# Side-chain swaps in an antibody Fv against the NitFhit HIT domain

The target is the HIT domain of NitFhit, the nitrilase and fragile histidine triad fusion protein of Caenorhabditis elegans.

Target sequence: GGLKFARFNIPADHIFYSTPHSFVFVNLKPVTDGHVLVSPKRVVPRLTDLTDAETADLFIVAKKVQAMLEKHHNVTSTTICVQDGKDAGQTVPHVHIHILPRRAGDFGD

Starting Fv, numbered sequentially along each chain: VH: QVQLQQSGPRLVRPSQTLSLTCAISGDSVSSFMIVWSWIRQSPSRGLEWLGRTSSNRYVKNKYAVSVESRITVNPDTSRNQFTLQLNSVTPEDTALYYCARSNAFSVFGLTFDYWGQGTLVTVSS VL: QSALTQPASVSGSPGQSITISCTGTSSDEGSINVFHWYQQHPDKAPKVLLYEDIERPSGVSSRFSGSKSGNTASLTISGLQAEDQADYHCQSLDDDARSVFGGGTKLTVL

Every structure and outcome here reflects how a prediction model sees the interface, and none comes from a lab measurement.

## The hydrophobic patches

The first candidate combines VH L110M with VL D95Y. L110 rests against target V31, and D95 forms a salt bridge with target K29. The predicted effect is negative, so the starting Fv remains the working design. Methionine still reaches V31, but tyrosine finds no steady partner. The lost charge pair is the likelier cause, though the swaps are not tested separately.

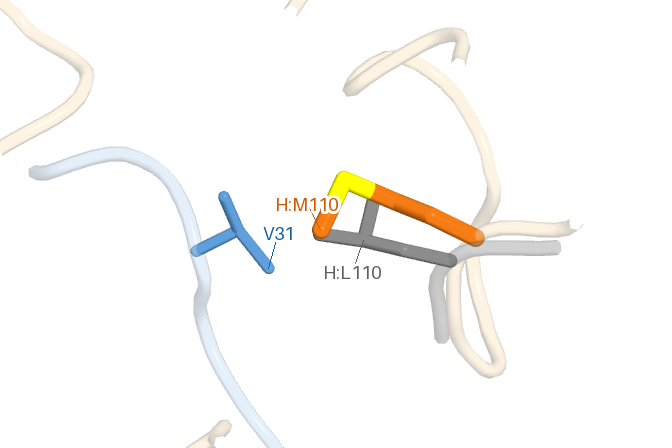
VH L110M beside target V31, with the old side chain in gray, the new one in orange and the target in blue. Only one of the repeated predictions is pictured each time, with dashes for its possible hydrogen bonds; the text goes by what most predictions agree on, which may be fewer bonds.

Next come VH F32M and VL I32L, where the phenylalanine touches target L100 and F107 and the isoleucine touches target L28. The predicted effect is neutral, and neither swap is kept. The flexible methionine adds target T79 and R102, while leucine shifts to target F8. Neighbouring VH M33 loses its original contacts, which may cancel the gain.

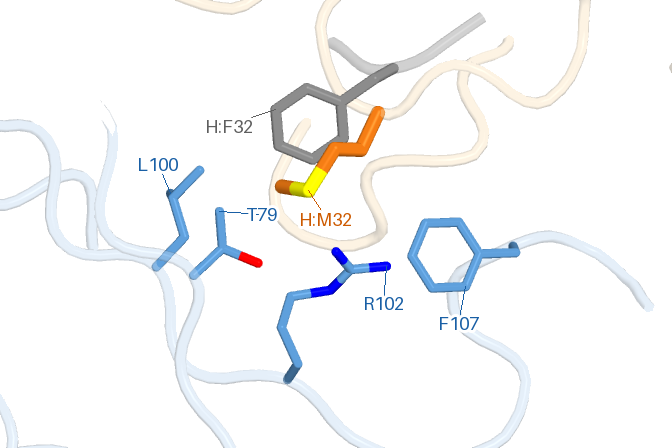
VH F32M among target T79, L100, R102 and F107.

VH R52I and VL R56Y replace two arginines, the first lying against target V31 and the second only grazing target K86. This makes no real difference to the prediction, and the working design stands. Neither new residue holds a steady contact, suggesting that these arginines contribute little.

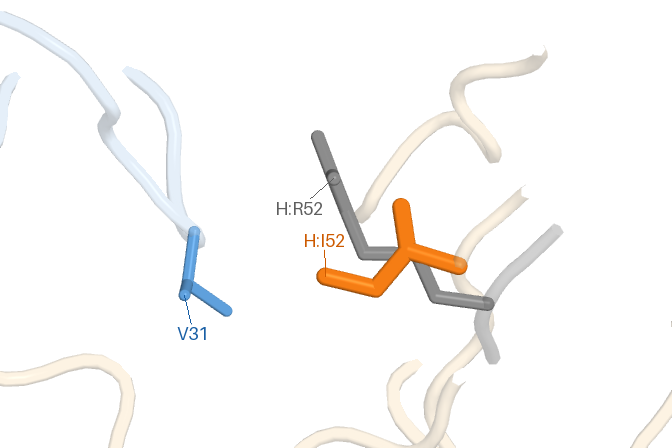
VH R52I shown with target V31.

Another candidate pairs VH F108V with VL V34I. F108 sits against target F5, F8 and V92, while V34 just brushes F8. With a neutral predicted effect, the pair is set aside. The smaller VH side chain gives up F5, but the larger VL one closes on F8, so one may compensate for the other.

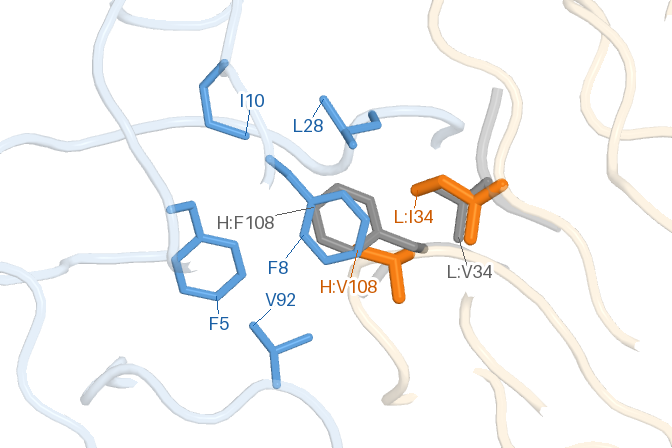
VH F108V and VL V34I with target F5, F8, I10, L28 and V92.

## CDR-H3 and the target's strands

VH F105S comes with VL E55Q. F105 covers target C81, Q83, H98 and L100, whereas E55 only skirts target R7, K86, T91 and P93. Here the predicted effect is negative. Serine hydrogen-bonds to Q83 but leaves the rest of that patch, and glutamine makes no lasting contact. A small polar group probably cannot replace the ring's hydrophobic burial.

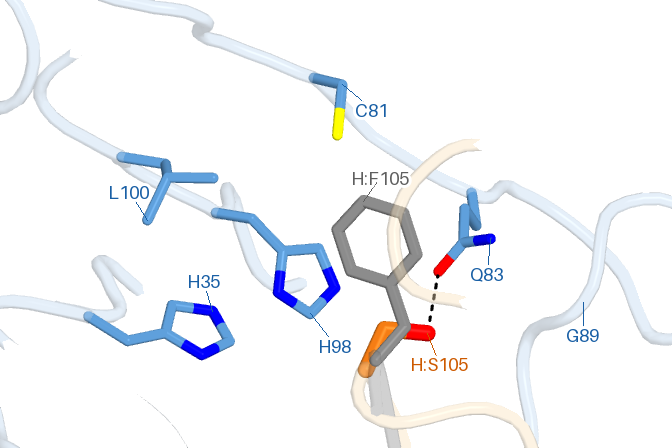
VH F105S facing target C81, Q83, H98 and L100.

VH Y58I and VH F105L change that same phenylalanine along with a CDR-H2 tyrosine, which touches target D33, P101 and D106 and shares a backbone hydrogen bond with D33. The predicted effect is positive, and both swaps enter the working design. Leucine retains target C81, Q83 and H98, so an aliphatic group appears sufficient there. Isoleucine makes only glancing contacts, and these thinner interactions do not explain the gain.

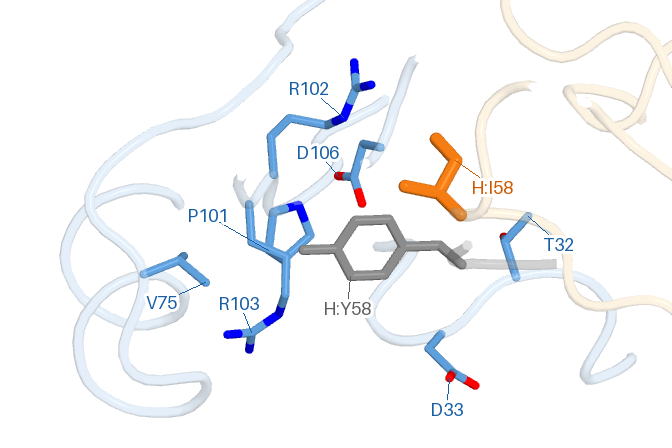
VH Y58I near target T32, D33, P101, R102 and D106.

The following candidate carries VH F108Y and VL N33Q. F108 still meets target F5, F8 and V92, and N33 lies at the edge of target K29. The predicted effect is negligible, so neither is adopted. Both replacements reproduce the old contacts, and the site seems to accept an extra hydroxyl without rewarding it.

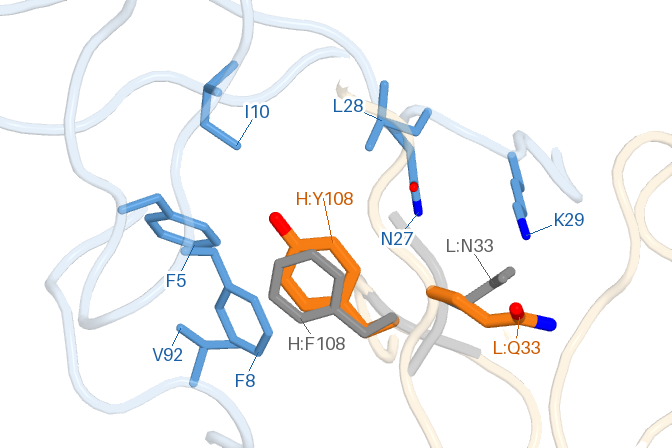
VH F108Y and VL N33Q with target F5, F8, K29 and V92.

## CDR-H2 and its neighbours

VH N56D and VH V59I alter an asparagine that leans on target F107 and a valine that hardly reaches target V31 and T32. The predicted effect is strongly positive, and the working design takes both. Aspartate forms a salt bridge with target R102 and keeps F107, despite the nearby negative charge of target D106. Isoleucine settles against T32. Charge pairing and a snugger fit may both contribute.

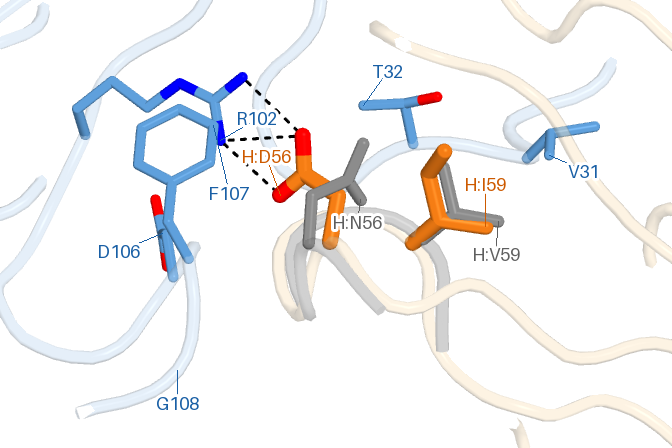
VH N56D and V59I with target V31, T32, R102, D106 and F107.

VH I59Y and VL D95Q then replace that isoleucine on target T32 and the aspartate paired with target K29. The result is a strongly negative predicted effect. Tyrosine touches target V31 and T32, but glutamine has no stable contact. Both candidates that remove VL D95 fare worse, which points to its salt bridge, although the bulky tyrosine may add to the cost.

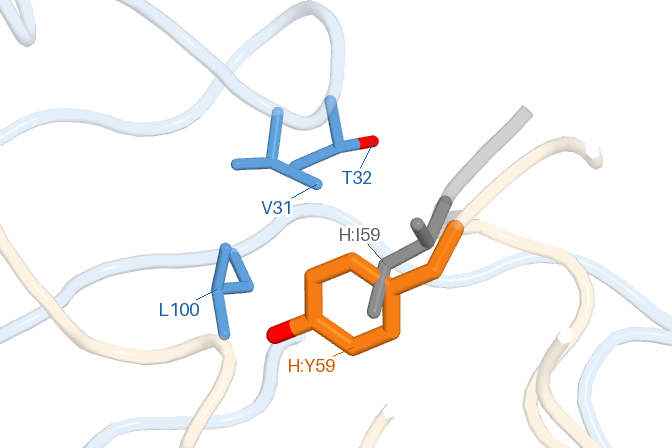
VH I59Y beside target V31, T32 and L100.

VH I58A is tried with VL A97N. In the working design, I58 now touches target T32, D33, L100 and R102, and A97 touches target V31. A slightly positive predicted effect carries both forward. The new alanine keeps only T32, asparagine just grazes target K29, and VH S106 gains a backbone hydrogen bond to target N27. The loops may be settling differently, but the contacts offer no clear reason.

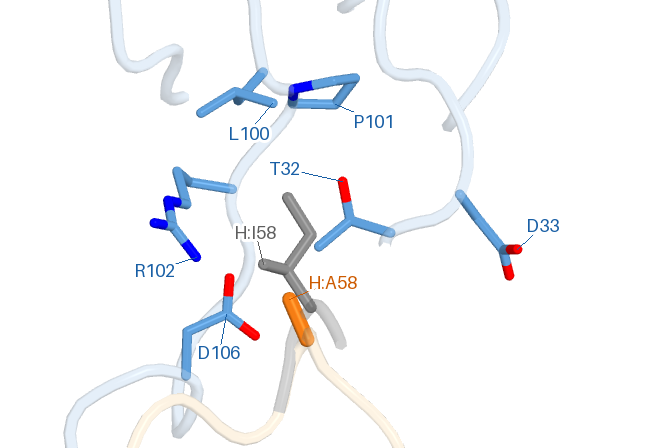
VH I58A with target T32, D33, L100 and R102.

VH M33Y and VH R52L act on residues touching target L100 and V31, respectively. The predicted effect comes out flat, leaving the working design unchanged. Tyrosine keeps L100 and hydrogen-bonds to target T79, while leucine loses V31. VH F32 also leaves target T79 and C81, so contacts seem mostly to be redistributed.

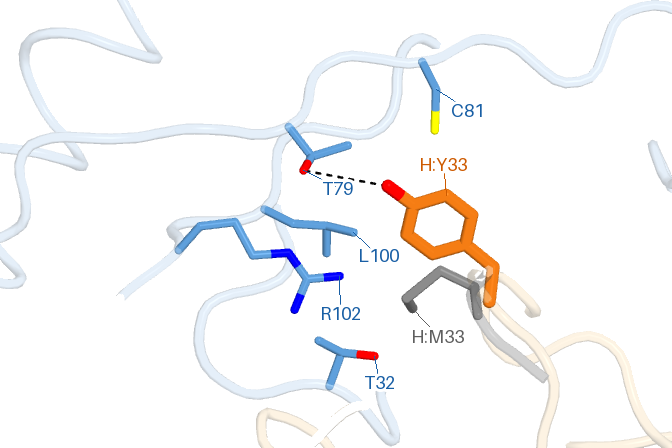
VH M33Y near target T32, T79, C81 and L100.

## Around target V31 and T91

VH A104L and VL N97Q enlarge two residues that only skim the target, at V31 and K29 respectively. The predicted effect is sharply negative. Leucine presses against V31 and glutamine reaches target P30, but VH R52 and I59 lose V31 and VH S106 loses its bond to target N27. The leucine may be crowding out its neighbours.

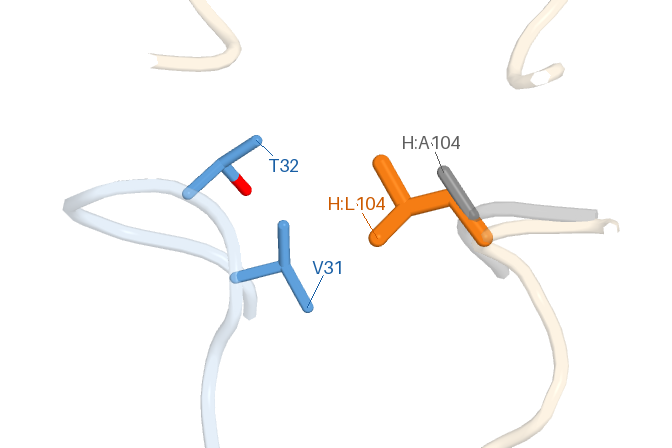
VH A104L beside target V31 and T32.

VH A104L appears again, now with VL Y51Q, which replaces a framework tyrosine lying against target T91. This too has a strongly negative predicted effect. Glutamine scarcely reaches T91, and leucine again takes target V31 from VH R52 and I59. The repeated pattern suggests that VH 104 needs to stay small, though losing the tyrosine could also matter.

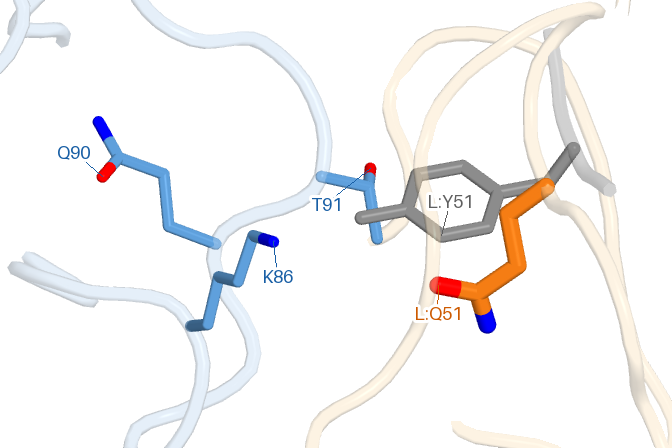
VL Y51Q with target K86, Q90 and T91.

## Around target R102

VH D56N and VH F108Y change the aspartate paired with target R102 and the ring now touching target F8, L28 and V92. The predicted effect is negative. Asparagine touches target F107 but makes no salt bridge, while tyrosine keeps the ring's contacts and adds target F5. Since F108Y is part of an earlier neutral candidate, the missing charge is the better suspect.

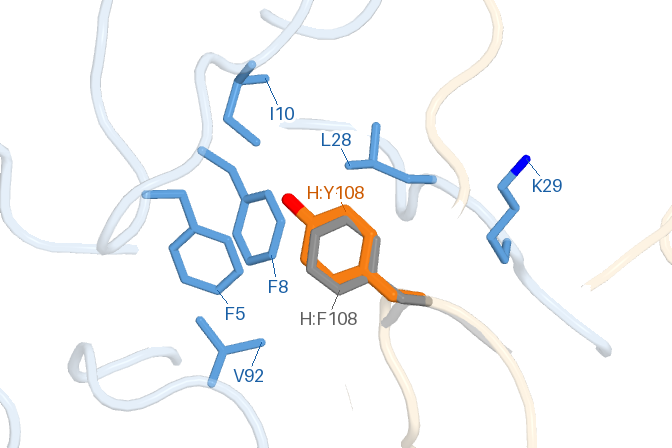
VH F108Y among target F5, F8, L28 and V92.

VH D56E lengthens the same partner of target R102, and VH K60Y replaces a lysine that at this stage only brushes target V31. Together they have a negative predicted effect and are dropped. Glutamate preserves the salt bridge, and tyrosine adds hydrogen bonds with target V31 and D33. However, VH R57 loses its packing against target D106 and VH I59 leaves target T32, so the larger residues may disturb the loop's fit.

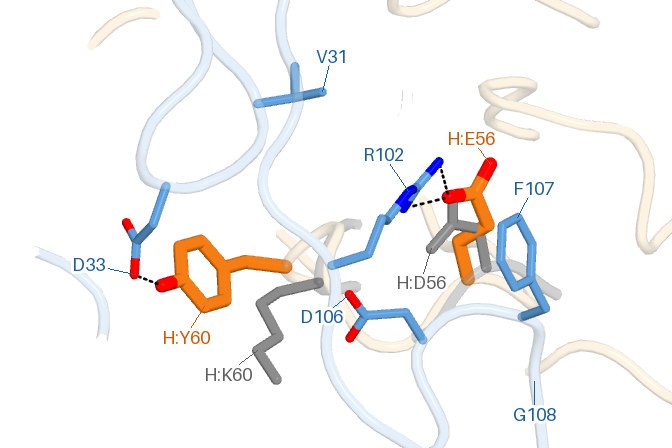
VH D56E and K60Y with target V31, D33, R102 and D106.

## CDR-H3 and the flanking loops

VH S106Q is paired with VL N97A, which restores the starting alanine. S106 has a backbone hydrogen bond to target N27, and N97 is marginally in contact with target K29. The predicted effect is positive, so both join the working design. Glutamine reaches target T91, alanine stays at the fringe, and VH A58 gains a backbone bond with target D33. The longer reach at VH 106 plausibly helps, but it is not tested alone.

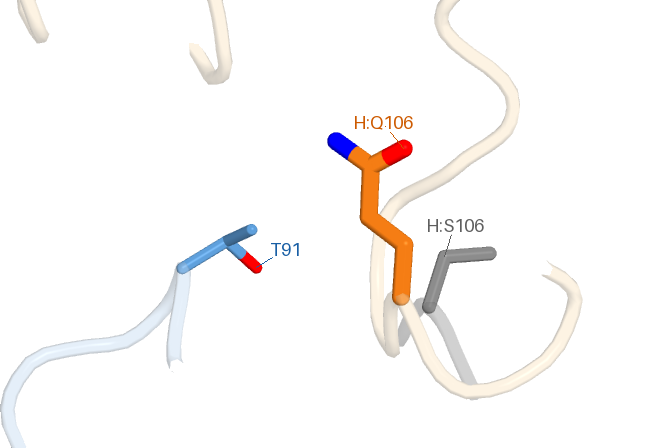
VH S106Q shown with target T91.

VH S55V and VL V34T involve a serine lightly touching target D106 and a valine resting on target F8. There is no appreciable predicted effect, and neither is retained. The new VH valine remains peripheral, and threonine keeps F8, probably because its shape is so close to valine's.

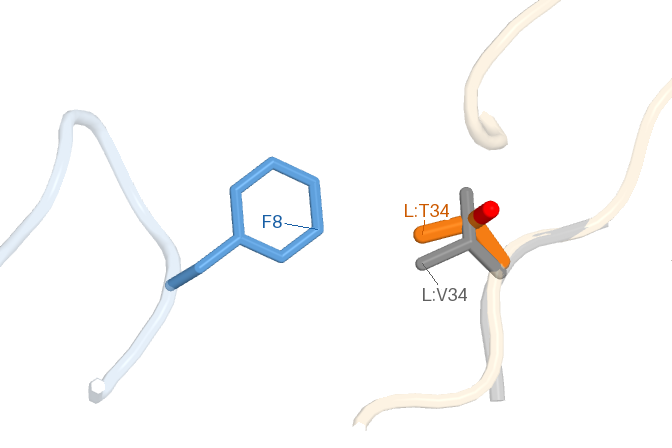
VL V34T next to target F8.

VH R57K comes with VL A97N. R57 lies against target D106 and bonds to it backbone to backbone, while A97 grazes target K29, P30 and V31. The predicted effect is neutral, so the working design stays. Lysine keeps the bond, as expected of a main-chain interaction, and adds target G105. Asparagine remains marginal, suggesting that either it or alanine serves at VL 97.

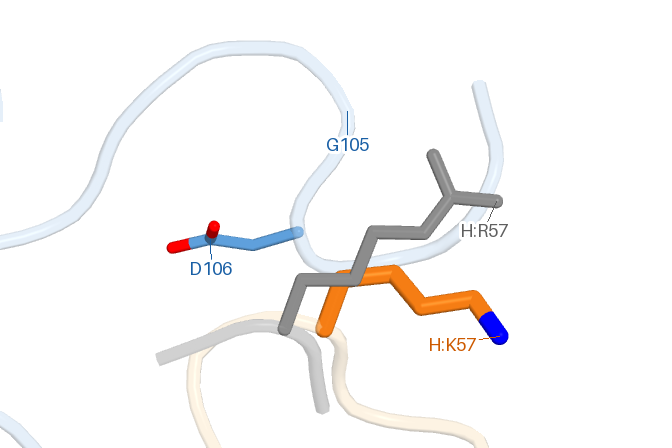
VH R57K with target G105 and D106.

## The whole interface

The best design overall carries VH N56D, Y58A, V59I, F105L and S106Q, with VL identical to the start. Its modelled interface is confident, and the predicted effect relative to the starting Fv is strongly positive.

Final sequence: VH: QVQLQQSGPRLVRPSQTLSLTCAISGDSVSSFMIVWSWIRQSPSRGLEWLGRTSSDRAIKNKYAVSVESRITVNPDTSRNQFTLQLNSVTPEDTALYYCARSNALQVFGLTFDYWGQGTLVTVSS VL: QSALTQPASVSGSPGQSITISCTGTSSDEGSINVFHWYQQHPDKAPKVLLYEDIERPSGVSSRFSGSKSGNTASLTISGLQAEDQADYHCQSLDDDARSVFGGGTKLTVL

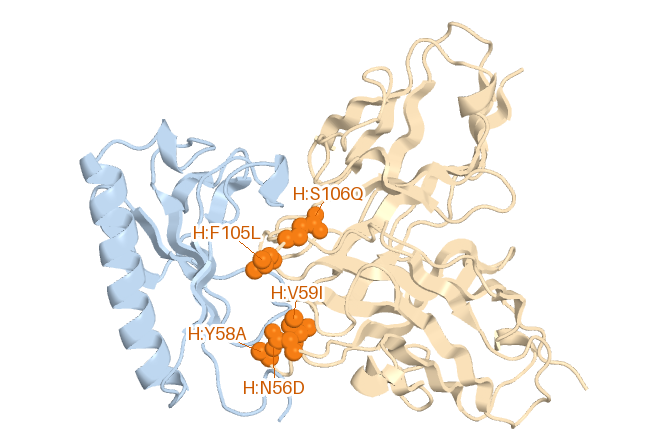
The final complex, with the target in pale blue, the Fv in pale orange and the side chains that differ from the start as orange spheres.

The predictions favor a largely hydrophobic CDR-H3: leucine at VH 105 against target C81, Q83 and H98, with VH V107 and F108 covering target F5, F8, L37 and V92. VH 108 appears to accept valine or tyrosine too. Target T91 is met by VH Q106 along with VL Y51 and E52.

In CDR-H2 they favor aspartate at VH 56 opposite target R102 and isoleucine at VH 59 against target T32. Alanine suffices at VH 58, where the backbone bonds to target D33. Because the swaps come in pairs, these individual preferences remain inferences.

The predictions argue against bulk at VH 104, a small polar residue at VH 105, and loss of the charge at VH 56. They also favor keeping VL D95, although its salt bridge with target K29 is not among the final model's contacts. Tyrosine at VH 59 or 60, glutamate at VH 56 and glutamine at VL 51 or 97 appear only in poorer candidates. Around target V31 especially, the favored side chains are those that leave room for their neighbours.